Q: How does a small helical protein hold on to a site that mixes greasy strand surfaces with charged side chains and exposed loop backbone? It has to cover the nonpolar parts without stranding polar groups away from water. The target here is glyoxalase, and its partner is a 74-residue minibinder.

Target: MEDTNTVIKPTAPTSEDANLRFKKIDHIAIAVSNLDQAITFYSSQLGFTLQRRLNVAGKKTGMISAEMERDGLKFVLCQGTEPESQVSRLVAEFGPGVAHIALEVDEVEVAAKALAQRGLQFDTSVINGGSLKQIFSSRDPNSGMSFEFIERHGEQGFLEENVHELFAQLEKSGAY

Starting binder: MTREEKIRKYLRRRRYSQGEIADIEQMIREAEERQAANGSDEIEAEIGATGMALAFVQMMLRVAEKMLAILYAQ

Backbone model:
């Protein structure tokens, strides 16, 4: 008579750990010495597809990057444009390799507060790109690791087709 | 490289990074304003990549500060 199994509804997160939901590794940022060689390595030997190239040009220094994607996995390859560029300095100090791991979270501000309560230090404030937000942790000197926490609003692949068309146009024009 | 040469190196790196941070933070603010006014996928991607560049500059600032602390303790 009272043997009916009560369906237990999922409990809403009520703890500090429940507010820290890492949904997936969004991407891994790799500092490289030569971007074109790295693109060739990831495309020819690992079968990744180049999704986007970006150029961040500051007044004194710059960074170029390439998003490489396969099977839902994303690497962001980063090179400095000058010897004094931030990525060039990073590579000179620590060698090429993983610069940070980006973890997707539900809400960056909530996650950052919870992580700060656990003692995580941040090098940036929240950066709001519209449909994405990001924040970057300080480098842990023992592991060499830093983390990005990124929030996306349902636009995971919204640039995918546009990125492919743009790169095809750039390849035809020789702008890359 | 001598201790004095290393100190001079990291003092220069620290000053350089501090200037870079100010410039990149302004680039982000201006791009955020453009995104809020006339949002686009291109501006969003620009902000994301510029944020990554800021994180790298902050990382290199911390390296310079740590190295100076070590060198001054010798």
């Amino acid at each position: 008579m009272e043997d009916t199994n009560t369906v237990i509804k999922p409990t809403a997160p009520t703890s500090e750990d429940a507010n820290l939901r890492f949904k997936k590794i969004d991407h891994i940022a790799i500092a490289v010495s030569n971007l074109d060689q790295a693109i060739t390595f990831y495309s020819s030997q690992l079968g990744f597809t180049l999704q986007r190239r970006l150029n961040v040009a500051g007044k004194k220094t710059g960074m170029i990057s390439a998003e490489m994607e396969r099977d839902g996995l994303k690497f962001v390859l980063c090179q400095g444009t000058e010897p004094e560029s931030q990525v060039s300095r990073l590579v000179a100090e620590f060698g090429p390799g993983v610069a940070h791991i980006a973890l997707e979270v539900d809400e960056v501000e909530v996650a950052a507060k919870a992580l700060a309560q656990r003692g995580l230090q941040f090098d940036t404030s929240v950066i709001n790109g519209g449909s994405l937000k990001q924040i970057f942790s300080s480098r842990d000197p023992n592991s060499g690791m830093s983390f990005e926490f990124i929030e996306r609003h349902g636009e995971q692949g919204f640039l995918e087709e546009n990125v492919h068309e743009l790169f095809a146009q750039l390849e035809k024009s020789g702008a890359y | 490289m001598t201790r004095e040469e290393k100190i001079r190196k990291y003092l220069r790196r620290r000053r350089y990074s501090q200037g870079e941070i100010a410039d990149i933070e302004q680039m982000i603010r201006e791009a955020e304003e453009r995104q809020a006014a006339n949002g686009s996928d291109e501006i969003e991607a620009e902000i994301g990549a510029t944020g990554m560049a800021l994180a790298f500059v902050q990382m290199m600032l911390r390296v310079a500060e740590k190295m100076l602390a070590i060198l001054y303790a010798q």

A: Each mutant of the binder is compared with the incumbent, the best design so far. All structures and binding outcomes here are computed predictions, not measurements.

Q: Suppose the first mutant is M27→I + M60→Y. M27, in helix 1, rests against the target's V56 and A57, and M60, in helix 2, against its R89 and L90. What happens to binding?

A: Predicted binding decreases sharply, so the start remains the incumbent. The mutant has no reliable placement on the target. Branched isoleucine or bulky tyrosine may fit poorly where flexible methionine did, but neither can be blamed separately.

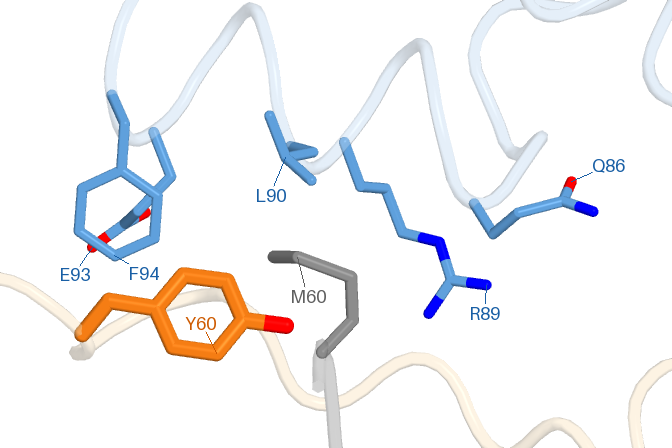
M60→Y overlaid on the earlier pose near target R89 and L90, with the old side chain gray, the new one orange and target residues blue. Throughout, dashed lines are the polar contacts of just the one model drawn; the discussion ignores those that don't recur across predictions.

Q: What if we go with Y16→L? This helix 1 tyrosine touches the target's K60 and E84 and hydrogen-bonds to the K60 backbone.

A: Modelled binding gets much weaker, and the mutation is dropped. No convincing complex emerges. Leucine lacks the ring and hydroxyl, which this version of the binder may need to hold that loop.

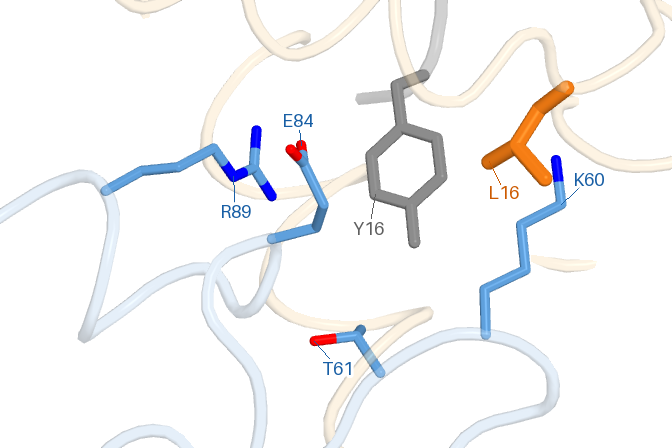
Y16→L overlaid on the earlier pose, near target K60, T61, E84 and R89.

Q: How would you rate R13→N? The arginine, also in helix 1, only grazes the target's R89.

A: Very harmful, by prediction, so the incumbent stands. The binder's position becomes uncertain, which such a faint original contact doesn't explain.

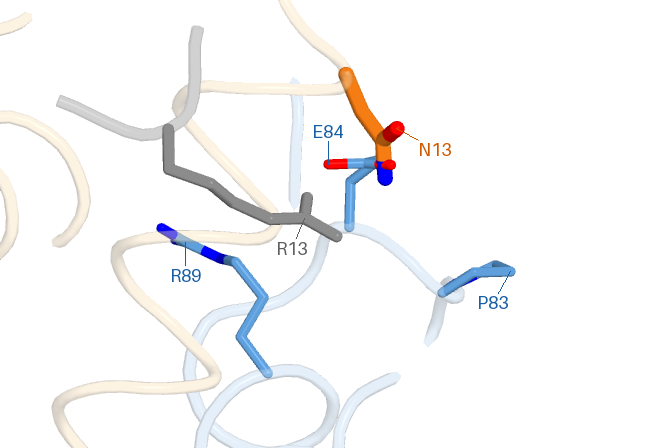
R13→N overlaid on the earlier pose, near target P83, E84 and R89.

Q: Good or bad for binding: E20→Q? This helix 1 glutamate lies against the target's T61 and forms a salt bridge with its R89.

A: Bad, in the prediction, and E20 stays. Glutamine keeps the T61 contact and hydrogen-bonds to the target's Q86, but loses the salt bridge. The two side chains are similar in size, so negative charge probably helps here.

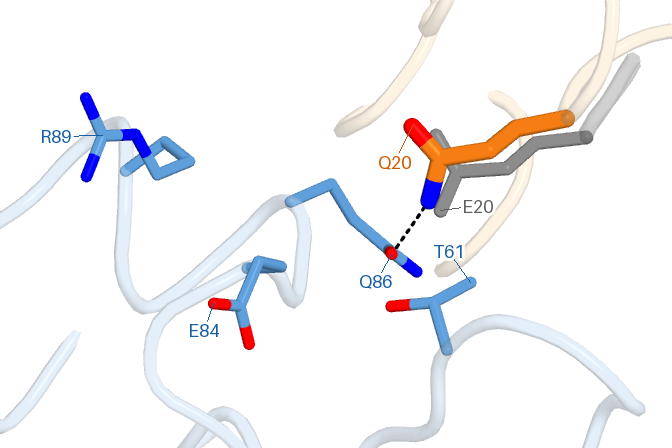
E20→Q beside target T61, E84, Q86 and R89.

Q: V57, in helix 2, leans on the target's Q86. Would V57→L strengthen the grip?

A: No, predicted binding stays roughly where it was, and valine is retained. Leucine also meets Q86. The binder's A53 backbone gains a hydrogen bond to that residue while its E20 loses the bridge to target R89, changes that may offset each other.

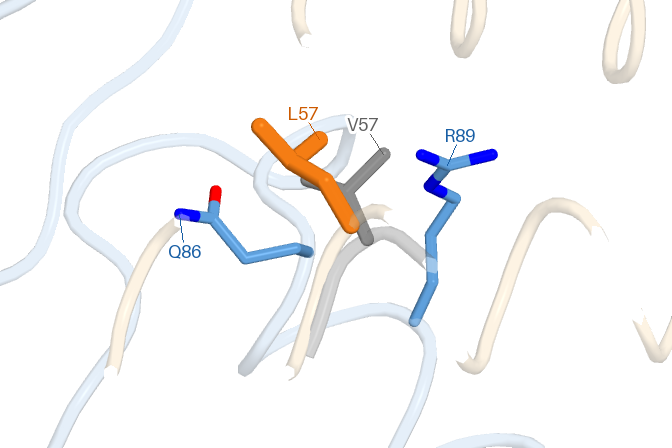
V57→L beside target Q86 and R89.

Q: In helix 1, I24 has no consistent target contact, while E32 touches the target's N128 and hydrogen-bonds to its backbone. Does I24→F + E32→Q reduce binding?

A: No, it increases predicted binding, and this mutant becomes the incumbent. F24 reaches the target's V56 and G58, Q32 keeps the hydrogen bond without the packing, and the binder's M52 now meets target F136. The larger ring plausibly covers nonpolar surface that isoleucine missed, though the two mutations' contributions can't be separated.

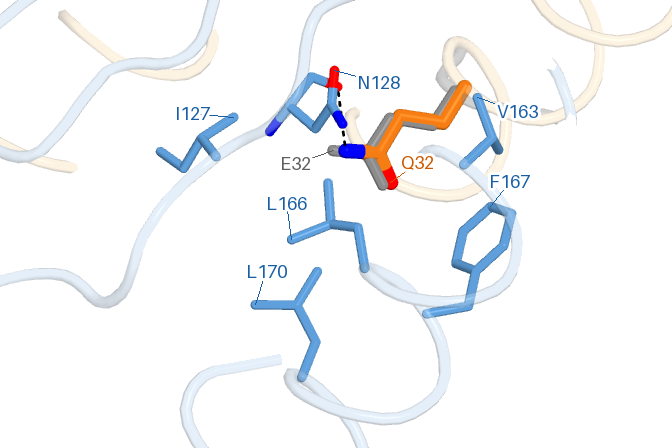
E32→Q near target I127 and N128, with the old binder overlaid on the new pose.

Q: Say we introduce Q58→V. This helix 2 glutamine sits against the target's D123 and hydrogen-bonds to its backbone. What happens?

A: Expected binding falls steeply, with no dependable bound arrangement, so Q58 stays. Valine is shorter, has no hydrogen-bonding side chain and is less comfortable in a helix. It is probably a poor neighbor for this polar loop.

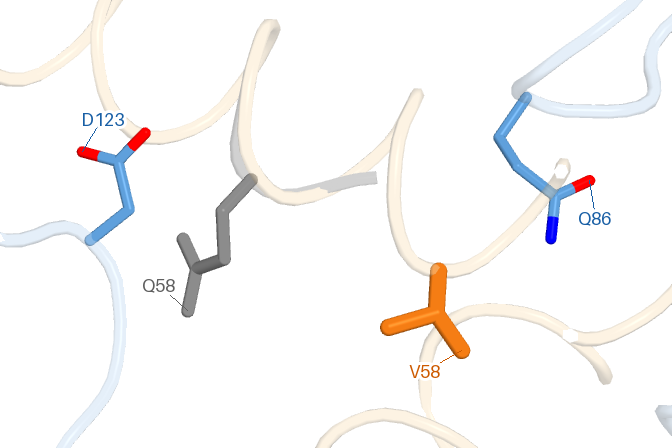
Q58→V overlaid on the earlier pose, near target Q86 and D123.

Q: What happens with E25→D, at a helix 1 position that makes no lasting contact with the target?

A: Nothing really; predicted binding is roughly unchanged, and E25 is kept. Aspartate preserves the charge and doesn't engage the target either. The binder's R13 gains a salt bridge to target E84, and its D23 a hydrogen bond to the target's K59 backbone, without evident benefit.

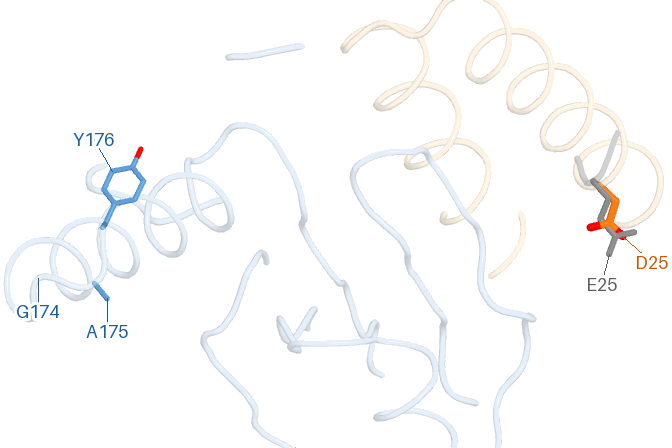
E25→D with target G174, A175 and Y176.

Q: Rate R13→N on the present incumbent, where the arginine rests against the target's R89.

A: Beneficial, the prediction says, and it is carried forward. N13 still contacts R89, now joined by the binder's Y16. The target's E93 gains a salt bridge from binder K9 and contact with binder Y10, while binder Q58 loses its hydrogen bond to target D123.

Removing a positive charge beside R89 may let helix 1 settle closer. Yet the same mutation is very damaging in the starting design, so any such benefit seems to depend on the binder's F24, Q32 or both.

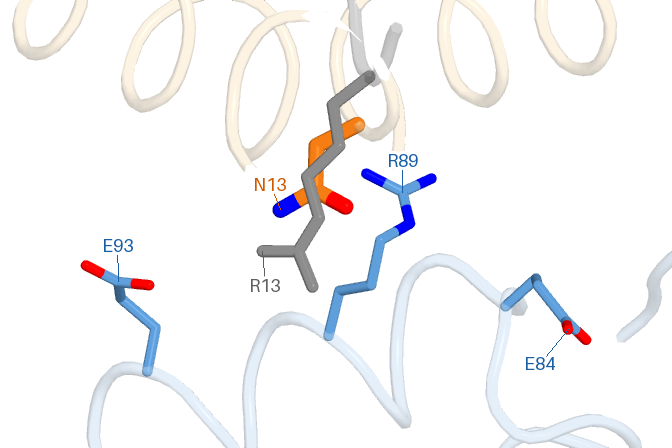
R13→N beside target E84, R89 and E93.

Q: Is V57→A good or bad? It trims the valine that touches the target's Q86.

A: Good for predicted binding, and it joins the incumbent. Alanine hardly reaches Q86, but the binder's E20 now hydrogen-bonds to that glutamine and touches target S85, and its A53 meets target V56. Since leucine is tolerated earlier, bulk isn't forbidden here; a small side chain may simply let its neighbors fit better.

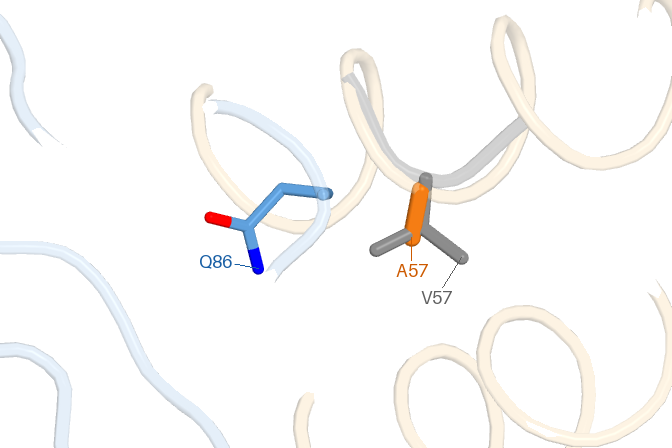
V57→A beside target Q86.

Q: E44, in helix 2, contacts the target's S131 and L132, hydrogen-bonding to the serine's side chain and backbone. Would E44→D tighten the hold?

A: No, modelled binding stays about level, so E44 remains. Aspartate gives up the packing but preserves the hydrogen bonds, suggesting that the carboxylate matters more than the length of its stalk.

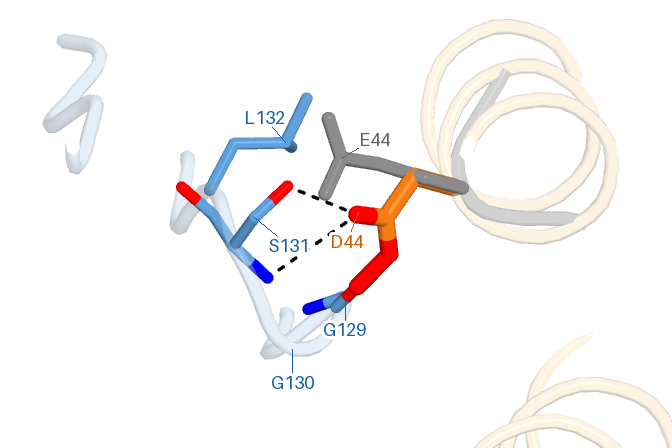
E44→D beside target G129, G130, S131 and L132.

Q: The binder's Y16 now lies against the target's E84 and R89. Does Y16→L reduce binding in this setting?

A: No, predicted binding holds, though the incumbent keeps tyrosine. Leucine touches the same residues, while binder E20 loses contact with target S85. In the starting design, where this mutation is so costly, tyrosine bonds to the target's K60 backbone. Here its job appears to be packing, which leucine can also do.

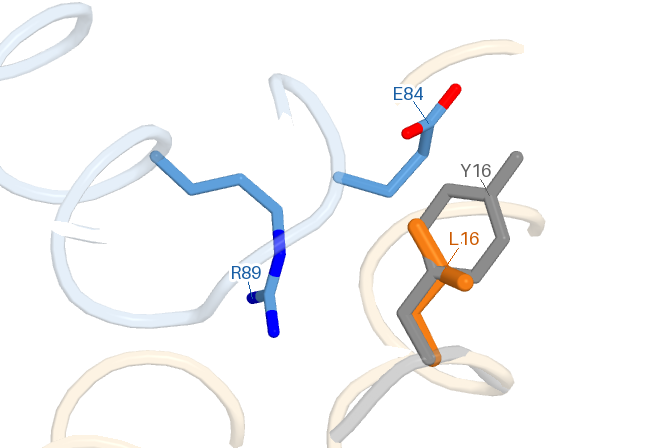
Y16→L beside target E84 and R89.

Q: Consider E20→Y. The glutamate now contacts the target's T61, S85 and Q86, hydrogen-bonds to T61 and Q86, and pairs with R89. What becomes of binding?

A: It is predicted to decrease greatly, and the mutant is set aside. Tyrosine still touches T61 and Q86, but the hydrogen bonds and salt bridge vanish. Binder Y16 also loses R89, and binder M27 and A53 lose target V56. Gains elsewhere, including binder Q58's restored bond to target D123, don't compensate. A large neutral ring probably disrupts the whole polar network.

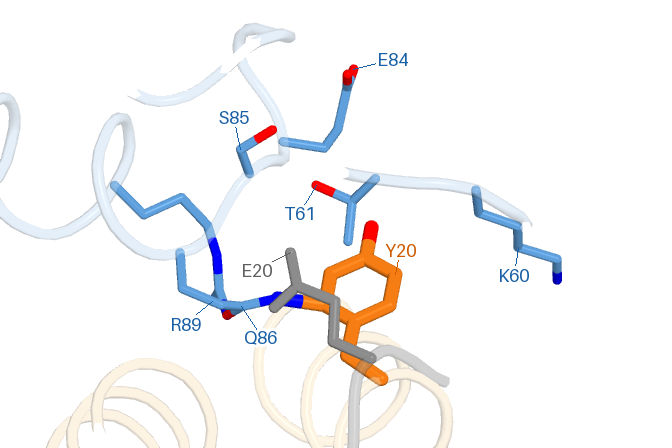
E20→Y among target T61, S85, Q86 and R89.

Q: And if we go with Y16→L + Q58→L? Y16 touches the target's E84 and R89, and Q58 its D123.

A: Predicted binding gets far weaker, with no trustworthy placement, so neither is kept. Y16→L alone is tolerated in this incumbent, which points to Q58→L or the combination. Q58 already lacks its backbone hydrogen bond, so the problem leucine shares with valine may be a nonpolar group beside charged D123.

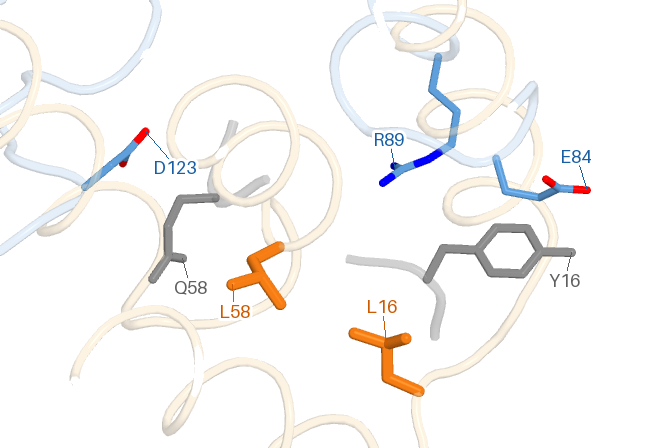
Y16→L + Q58→L overlaid on the earlier pose, near target E84, R89 and D123.

Q: How does G48→A rate? This helix 2 glycine just brushes the target's Q134.

A: Neutral, by prediction, and glycine stays. Alanine makes only glancing contact with the target's L132 and Q134, while binder R62 stops packing against target D123. There seems to be room for a methyl group but little for it to grip.

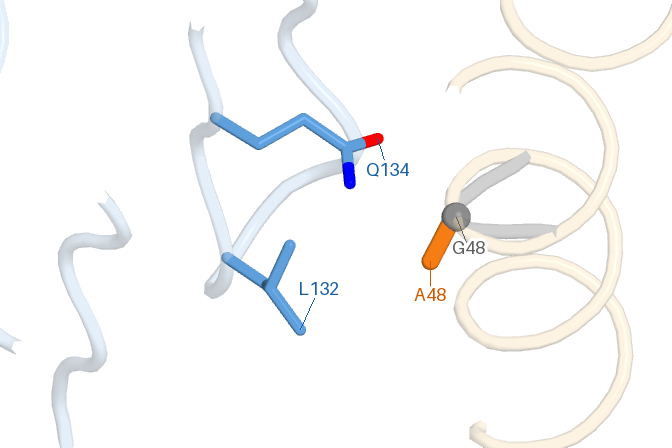
G48→A beside target L132 and Q134.

Q: A53, in helix 2, nestles against the target's V56 and M63. Good or bad: A53→L?

A: Bad for computed binding, so alanine remains. Leucine keeps those contacts and adds target Q86, and binder M27 reaches target G58. However, binder E20 loses its packing with target T61 and S85 and a hydrogen bond to Q86. The added bulk probably crowds that polar cluster.

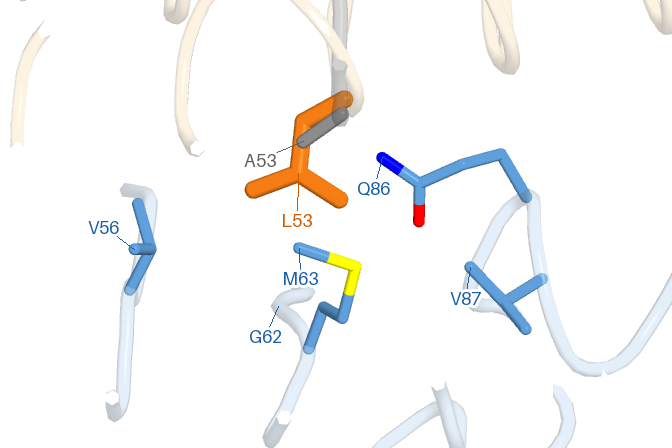
A53→L among target V56, M63 and Q86.

Q: Would M67→H strengthen binding? The methionine, late in helix 2, has no regular partner on the target.

A: No, expected binding is about the same, and the incumbent is unchanged. Histidine touches and hydrogen-bonds to the target's E93, but the binder's K9 and Y10 lose their hold on it. That looks like an exchange of partners with no net gain.

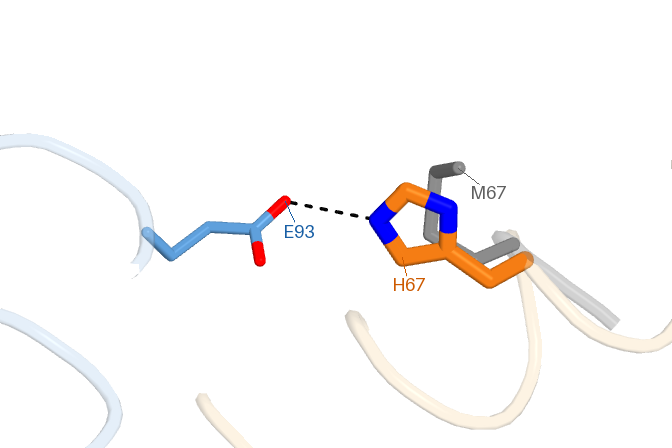
M67→H beside target E93.

Q: Does F24→Y + E44→D reduce binding? F24 rests on the target's V56, while E44 bonds to its S131 and touches L132.

A: No, binding holds in the prediction, but the mutant doesn't displace the incumbent. Y24 keeps V56 and hydrogen-bonds to the target's Q86 and T61 backbone. D44 keeps the S131 bonds and engages target G130 while leaving L132. Binder M52 gains target M63, and binder D23 loses target G58. The new hydrogen bonds may only repay the cost of taking polar groups out of water.

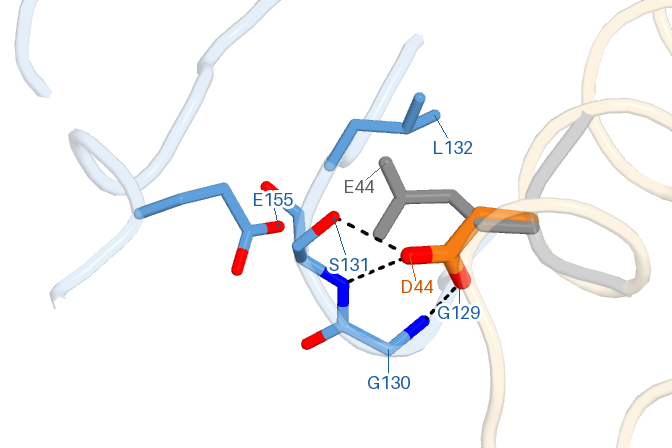
E44→D beside target G130, S131 and L132.

Q: Which design comes out best overall?

A: The one carrying R13→N + I24→F + E32→Q + V57→A. Its predicted binding is far better than the start's, and its interface is modelled with confidence.

Its sequence: MTREEKIRKYLRNRRYSQGEIADFEQMIREAQERQAANGSDEIEAEIGATGMALAFAQMMLRVAEKMLAILYAQ

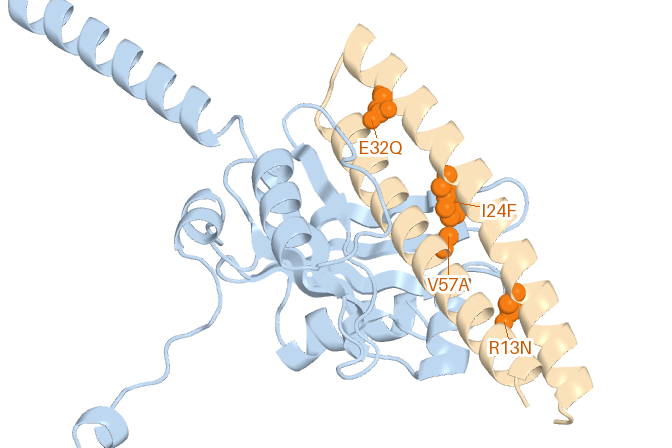
The whole final complex, with the target pale blue, the binder pale orange and side chains that differ from the start as orange spheres.

Q: So what does this target want from a binder?

A: The predictions favor a nonpolar helix 2 face, with the binder's M52 against the target's A29, V76 and H100, its F56 among M63, C78, V87 and L90, and its M59 and M60 on L90. That picture rests on contacts, since none of these is mutated alone. Alanine is favored at binder positions 53 and 57, near the target's Q86. An aromatic ring at binder position 24, accompanied by Q32, suits the target's V56.

Around that core, they favor glutamate at 20 for the target's T61, Q86 and R89, glutamine at 58 beside its D123, and either acidic residue at 44 for its S131. Neutral asparagine is favored at 13 once the binder has F24 and Q32.

They disfavor losing the charge at 20, adding bulk at 53, placing valine or leucine at 58, and combining I27 with Y60. Tyrosine is the safer choice at 16, where leucine is tolerated only in some settings. Extra hydrogen bonds alone bring no predicted advantage, particularly when they take a partner from another binder residue.